Design review: an antibody Fv against excinuclease ABC subunit C

The most distinctive residue of this site is the target's N-terminal methionine, which reaches in between the antibody's heavy and light chains. The target is excinuclease ABC subunit C, possibly a single domain of it, from an unclassified Candidatus Dependentiae bacterium. All structures and binding effects described here are computed, not measured.

Target sequence: MLEFYVYILECKDGSYYTGQTDNIEARISMHKQGLITTCYTYTRLPVKVVHVSTFASRAEAIGAEQQIKGWSRKKKEAFIKENFDLLQKLSNAKNNAKNKLKL

Starting Fv: VH: QVHLVQSGSELKKPGASVKVSCKASGYSFFKHPMKWVRQAPGQGLEWMGWISALRGSSAYAQGFTGRFVFSLDTSVDTAFLEISSLKTEDTGIYYCATSIATISEDEPTEFLRRDVWGRGTLVTVSS VL: QSVLTQPPSASGTPGQSVNISCSGSSSIIGKNYVYWYQQLPGTAPKLLIYRDDKRPSGVPDRFSGSKSDTSASLAISGLRSEDEADYYCATGDESKNRVLFGGGTKLTVL

Predicted structure:
Amino acid sequence: MLEFYVYILECKDGSYYTGQTDNIEARISMHKQGLITTCYTYTRLPVKVVHVSTFASRAEAIGAEQQIKGWSRKKKEAFIKENFDLLQKLSNAKNNAKNKLKL
Amino acid sequence: QVHLVQSGSELKKPGASVKVSCKASGYSFFKHPMKWVRQAPGQGLEWMGWISALRGSSAYAQGFTGRFVFSLDTSVDTAFLEISSLKTEDTGIYYCATSIATISEDEPTEFLRRDVWGRGTLVTVSS
Amino acid sequence: QSVLTQPPSASGTPGQSVNISCSGSSSIIGKNYVYWYQQLPGTAPKLLIYRDDKRPSGVPDRFSGSKSDTSASLAISGLRSEDEADYYCATGDESKNRVLFGGGTKLTVL
């Protein structure tokens, strides 16, 4: 089945980088080897992978990447640690419309 | 261990409704979309679509945009497929499936991919 | 009619090799990863090959995948009676946000 990925890297300075790809092994290797010289991570090596998720379409992976990039550090950390109750609380506190899905 | 446990077989009459469940365990249900696949008796696999908790979104393949509804209950890590106004041609096995990817940063660094399917739920629609 | 075309059947004898083809277009197979699934009688599909030629953990190396711009092939060497199953190729169709399955190939081991 189609697989697209979103990943989060923790950089040397403790900041997070969120990216998406359809070939996660190659993309992570490129970051770790410093082969993406114009990327945020290049000047913040070494990096480690703290999150990977899968998606059924490229558009979903791109949307998830942008959604996660827009999260506060607290939301990203809740997500990375799989504290989905806290993630839901932090999302609801932002005056989100009542949604059809619970977190 | 990663598992998808589907509800038992259903025997229905035309015009009724059915709700198939798919309970996930052993992975982050929120992080990975649930996919649905149909197989009519003696036939091949047919893509139905998917639902994502993270994105709050779903998509249905052509032919499944009417009477078929995907839903989630993240409090119990369960996905649902509801089929309304059942027809005899809805008879088949309905699978839930997901793809899981993790990276271990332990030595050695490893990429772990799992393709996980439920056993399927047989829905029989006959008068 | 399936966008991905497979022969409806294939056969071989124990110890031999068999190839199962999956034909499509360059806009589908040439641009998307190909997956292969095995379905033993009465069971759920099991992934054999992902991203054209990768084997998941637990899949023996006698199963291999390859592809060209318009077709893909599943090769099974050292054929065993337990390989008697239906085999499906699958690929994405990003233009229509869907997954395509081939029609399936019933492999008989004689």

Heavy- and light-chain residues carry the prefixes H: and L:, and target residues carry none. Numbering is sequential along each chain rather than by an antibody scheme. Each candidate is built on, and compared with, the working design, which is the best so far.

Candidate 1. For H:K31H/L:R51Y, the predicted call is no change in binding. In CDR-H1, histidine gives up the lysine's salt bridge to Glu82 and hydrogen bond to His51, but adds contact with Ser53 and the Thr54 backbone. In CDR-L2, tyrosine keeps the hydrogen bond to Tyr5 and lies against Asn23 and Glu25, without the Glu25 salt bridge. The new contacts may offset the lost charge pairs. Neither substitution is kept.

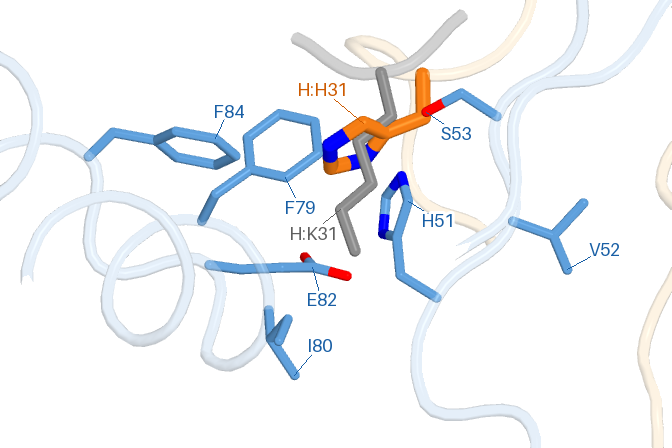
H:K31H near His51, Phe79, Glu82 and Phe84, with the old side chain gray, the new one orange and target residues blue. Each close-up shows one of several predicted models, with close polar atoms joined by dashes; the text follows the consensus of the predictions, so the two can differ.

Candidate 2. Looking at H:F30L/L:V99L, the computed verdict is neutral. The smaller leucine in CDR-H1 still meets Phe79 and Phe84 but lets go of Leu103, while L:Leu99 in CDR-L3 adds Met1 to its contact with Leu2. Both sites stay nonpolar, which probably explains the tolerance. The starting design stands.

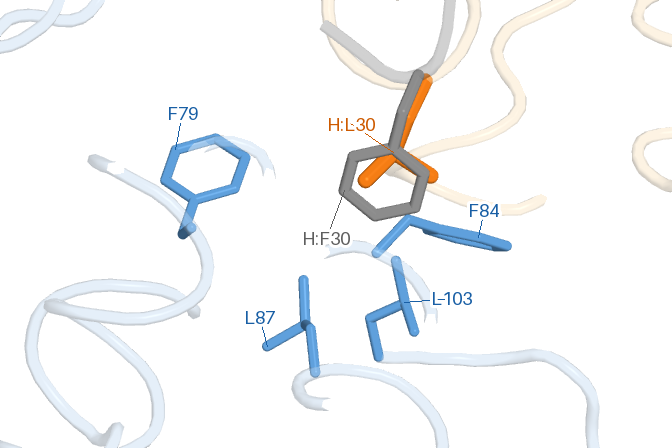
H:F30L with Phe79, Phe84, Leu87 and Leu103.

Candidate 3. H:S99I/L:E94V is predicted to be favorable for binding. In CDR-H3, isoleucine loses the serine's hydrogen bond to Glu3 but still rests against it, and L:Tyr35 now supplies such a bond. In CDR-L3, valine trades the Arg58 salt bridge for contact with Leu2, alongside Phe4. Nonpolar cover for the target's N-terminal segment seems to outweigh the lost polar contacts, though neither substitution can be credited alone. This becomes the working design.

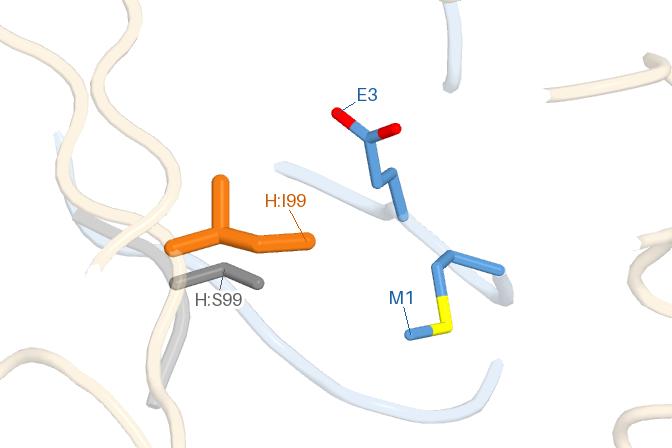
H:S99I with Met1 and Glu3.

Candidate 4. Variant H:R55H/L:Y35R brings a large predicted affinity loss. In CDR-H2, histidine still lies along the target helix and bonds to its backbone, but forfeits the arginine's Glu60 salt bridge and Gln67 hydrogen bond. In CDR-L1, arginine pairs with Glu3 but loses the tyrosine's contact with Met1. The new charge pair apparently cannot repay these losses, and both are dropped.

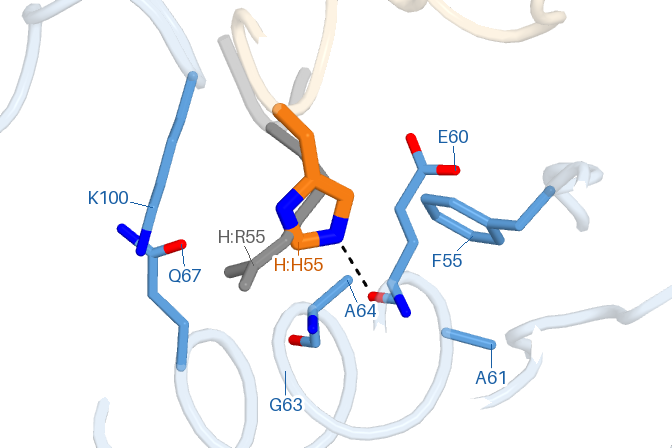
H:R55H with Phe55, Glu60, Gly63, Ala64 and Gln67.

Candidate 5. In the model, H:R113F/L:V94L disfavors binding to the target. Phenylalanine in CDR-H3 touches Glu3 but cannot balance its charge as the arginine does, although L:Arg51 picks up a salt bridge there. L:Leu94 keeps Phe4 and loses Leu2. Either change could carry the cost, and neither is kept.

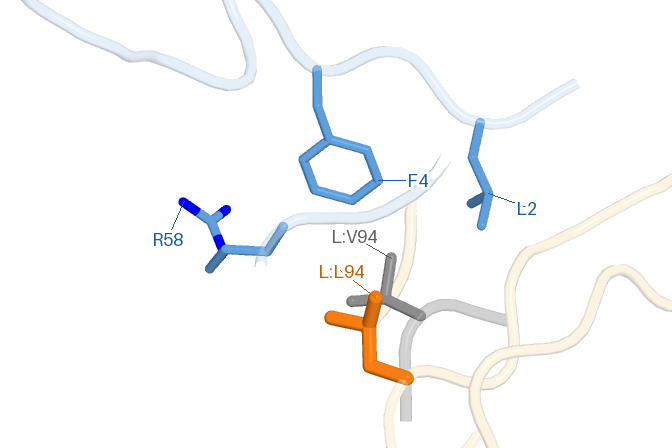
L:V94L with Leu2, Phe4 and Arg58.

Candidate 6. For binding to the target, H:L54S/L:R98W is predicted to be inconsequential. Serine in CDR-H2 leaves Phe55 and Phe79 and touches Leu103 instead, while L:98 only grazes Leu2 with either side chain. The contacts do not explain why shedding the leucine's nonpolar surface costs so little. The working design stays.

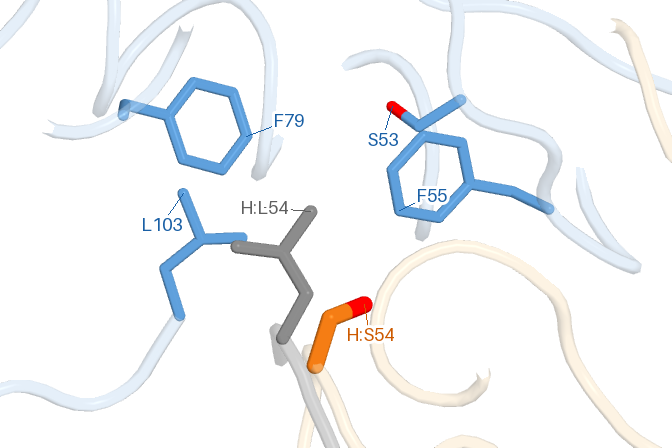
H:L54S with Ser53, Phe55, Phe79 and Leu103.

Candidate 7. With H:S28T/H:F30L, the predicted call is enhanced binding. Where serine only skims Glu82 and Phe84, threonine sits against both and hydrogen-bonds to Glu82. H:Leu30 leaves Phe79 and Phe84 for Leu101. Since H:F30L is part of a neutral pair in candidate 2, the threonine is the likelier contributor, though it is not tested alone. Both are carried forward.

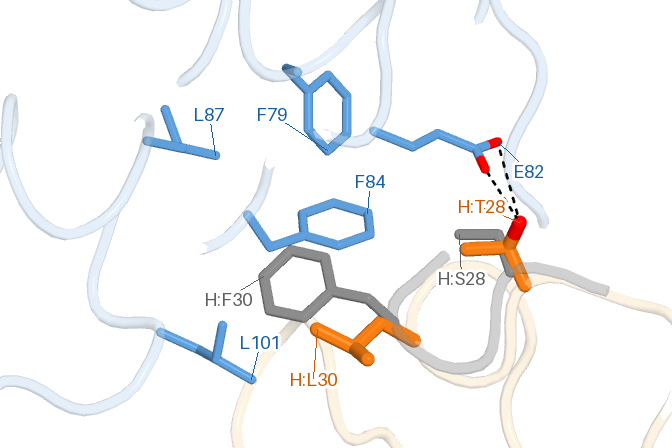
H:F30L and H:S28T with Phe79, Glu82, Phe84, Leu87 and Leu101.

Candidate 8. Looking at H:L30F/H:E105R, the modelled verdict is neutral. The restored phenylalanine touches Phe84 as well as Leu101. The charge reversal in CDR-H3 removes the Lys32 salt bridge and the contacts with Lys48 and Val49, leaving arginine only faintly near Val50 and Ile80. The glutamate may contribute little, or the phenylalanine may compensate. Neither is kept.

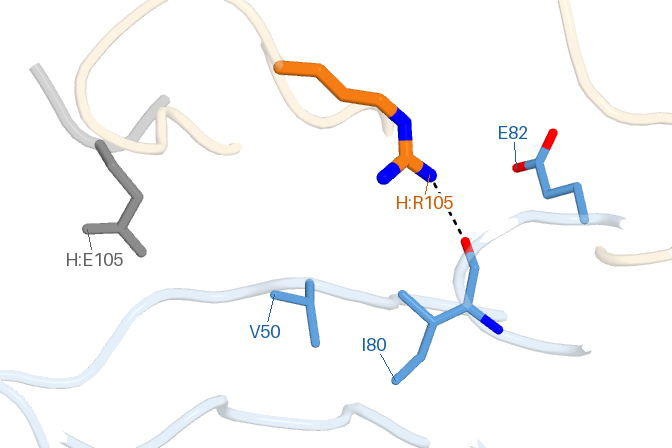
H:E105R near Val50, Ile80 and Glu82, with the old binder laid onto the new pose.

Candidate 9. H:A53G/L:Y50H is predicted to be neutral for binding. The CDR-H2 alanine and the framework tyrosine only brush Leu101 and Glu25, respectively, and their replacements make no lasting contact. There seems little to lose at these edges, and the working design is unchanged.

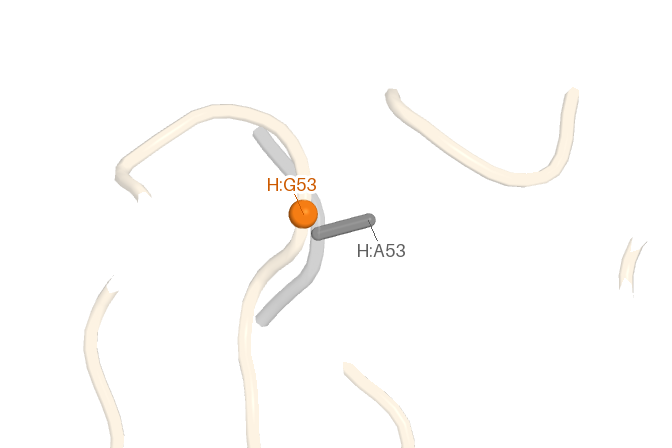
H:A53G, with no target residue close enough to be drawn.

Candidate 10. Variant H:L30Y/L:G92R gives a steep predicted drop in affinity. Tyrosine exchanges Leu101 for Phe79 and Phe84, while H:Thr28 loses Phe84. In CDR-L3, where glycine is barely near Leu2, arginine presses against Leu2, Phe4 and Ser57 and bonds to the Ala56 backbone; L:Tyr35 loses Met1. Since H:30 tolerates phenylalanine, bulk and charge beside the nonpolar N-terminal segment are the likelier problem, though the hydroxyl may matter too. Both are dropped.

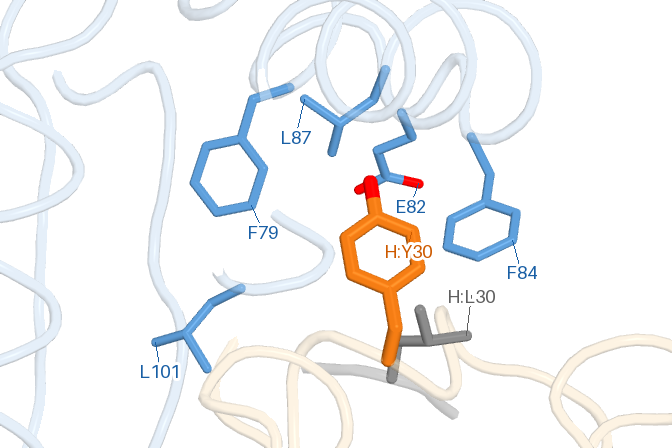
H:L30Y with Phe79, Glu82, Phe84, Leu87 and Leu101.

Candidate 11. H:S57D/H:R113K is computed to disfavor binding. Aspartate in CDR-H2 loses the serine's hydrogen bond to Glu60 and puts a like charge nearby, and H:Arg55 loses its salt bridge there too. H:Lys113 turns from Glu3 to Tyr5 and a salt bridge with Glu25, so positive charge alone does not preserve the arginine's pairing. Neither is kept.

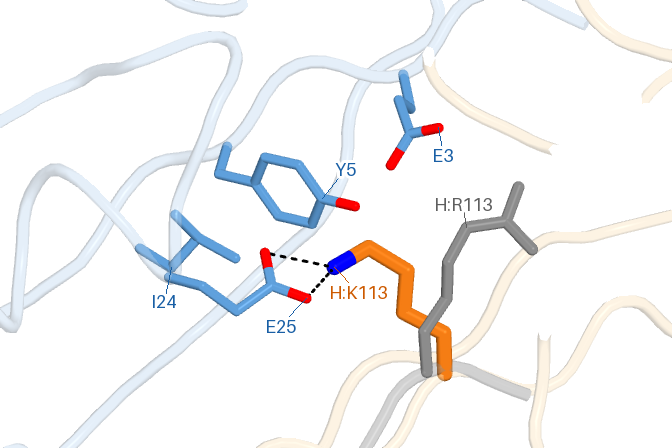
H:R113K with Glu3, Tyr5, Ile24 and Glu25.

Candidate 12. For binding to the target, H:K31Y/H:L112V is predicted to be beneficial. Tyrosine gives up the Glu82 salt bridge but spreads across His51, Ser53, Phe79, Glu82 and Phe84, and hydrogen-bonds to the Phe79 backbone. H:112 in CDR-H3 makes no stable contact before or after, so tyrosine probably drives the gain. Histidine covers the same patch in candidate 1 without that bond, suggesting that reach and the hydroxyl matter. Both join the working design.

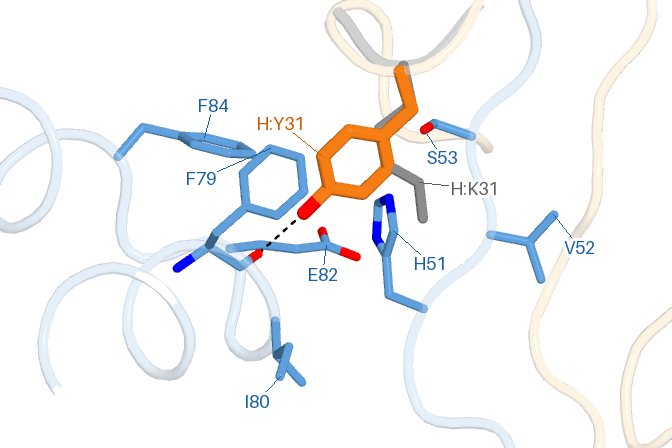
H:K31Y with His51, Ser53, Phe79, Glu82 and Phe84.

Candidate 13. For H:A101T/H:E105Y, the predicted call is reduced binding. In CDR-H3, threonine adds Tyr5 to the alanine's contact with Val52, while tyrosine loses the Lys48 salt bridge and finds no partner. The backbone bond from H:Ile99 to Thr54 also disappears. Since candidate 8 tolerates losing the glutamate, crowding by threonine is a plausible but unproven cause. Both are dropped.

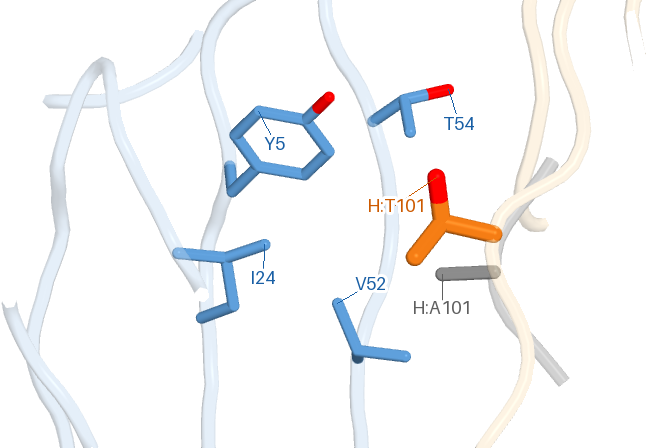
H:A101T with Tyr5, Ile24, Val52 and Thr54.

Candidate 14. Looking at H:W50V/H:R113N, the computed verdict is strongly unfavorable. Valine in CDR-H2 keeps Ala56 but, unlike tryptophan, falls short of Glu60, and neighboring H:Trp47 loses Met1. Asparagine bonds to Glu25 in place of the arginine's links to Glu3 and Tyr5. Every replacement of H:Arg113 loses its Glu3 salt bridge and fares worse, although always alongside another substitution. Neither is kept.

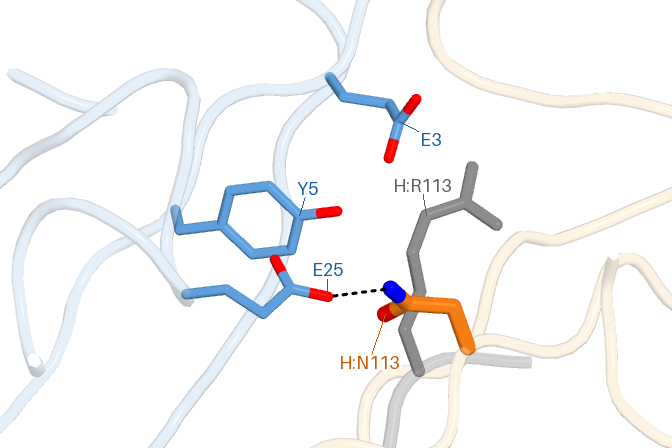
H:R113N with Glu3, Tyr5 and Glu25.

Candidate 15. H:Y31G/L:V94I is predicted to be markedly unfavorable for binding. Glycine retains only the backbone bond to Thr54, uncovering the patch from His51 to Phe84. Isoleucine meets Leu2 and Phe4 just as valine does, so the missing ring is the probable cause. The working design stays.

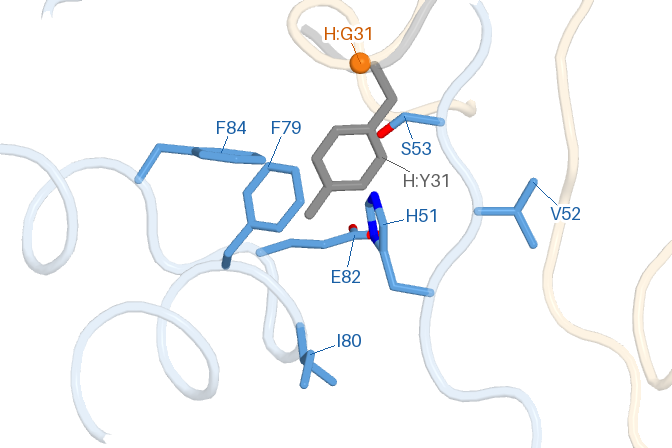
H:Y31G with His51, Ser53, Phe79, Glu82 and Phe84.

The best design is candidate 12, carrying H:S28T/H:F30L/H:K31Y/H:S99I/H:L112V/L:E94V. It is predicted to bind far better than the start, and its interface is modelled with confidence.

Final Fv: VH: QVHLVQSGSELKKPGASVKVSCKASGYTFLYHPMKWVRQAPGQGLEWMGWISALRGSSAYAQGFTGRFVFSLDTSVDTAFLEISSLKTEDTGIYYCATIIATISEDEPTEFVRRDVWGRGTLVTVSS VL: QSVLTQPPSASGTPGQSVNISCSGSSSIIGKNYVYWYQQLPGTAPKLLIYRDDKRPSGVPDRFSGSKSDTSASLAISGLRSEDEADYYCATGDVSKNRVLFGGGTKLTVL

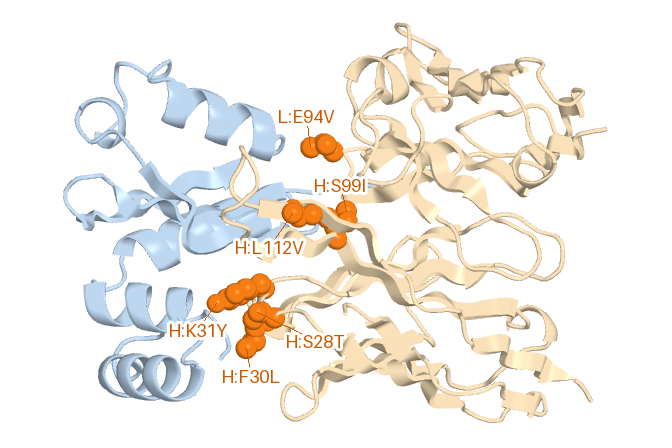
The final complex, with the target pale blue, the binder pale orange and side chains that differ from the start as orange spheres.

Against this target, the predictions favor tyrosine at H:31 over the patch formed by His51, Phe79 and Phe84, threonine at H:28 beside Glu82, and leucine or phenylalanine at H:30. Along Met1 to Phe4, they favor compact nonpolar side chains at H:99 and L:94, with L:Tyr35 against Met1 and H:Arg113 paired with Glu3. Around Glu60, they favor keeping H:Trp50, H:Arg55 and H:Ser57. These preferences are inferred from paired substitutions.

The predictions argue against stripping the side chain from H:31, placing an acid beside Glu60, putting arginine at L:35 or L:92, and perhaps enlarging H:Ala101. They tolerate the changes tried at H:53, H:54, L:50 and L:98. A salt bridge is not automatically worth keeping: those from H:31 and L:94 both give way to closer side-chain packing in designs predicted to bind better.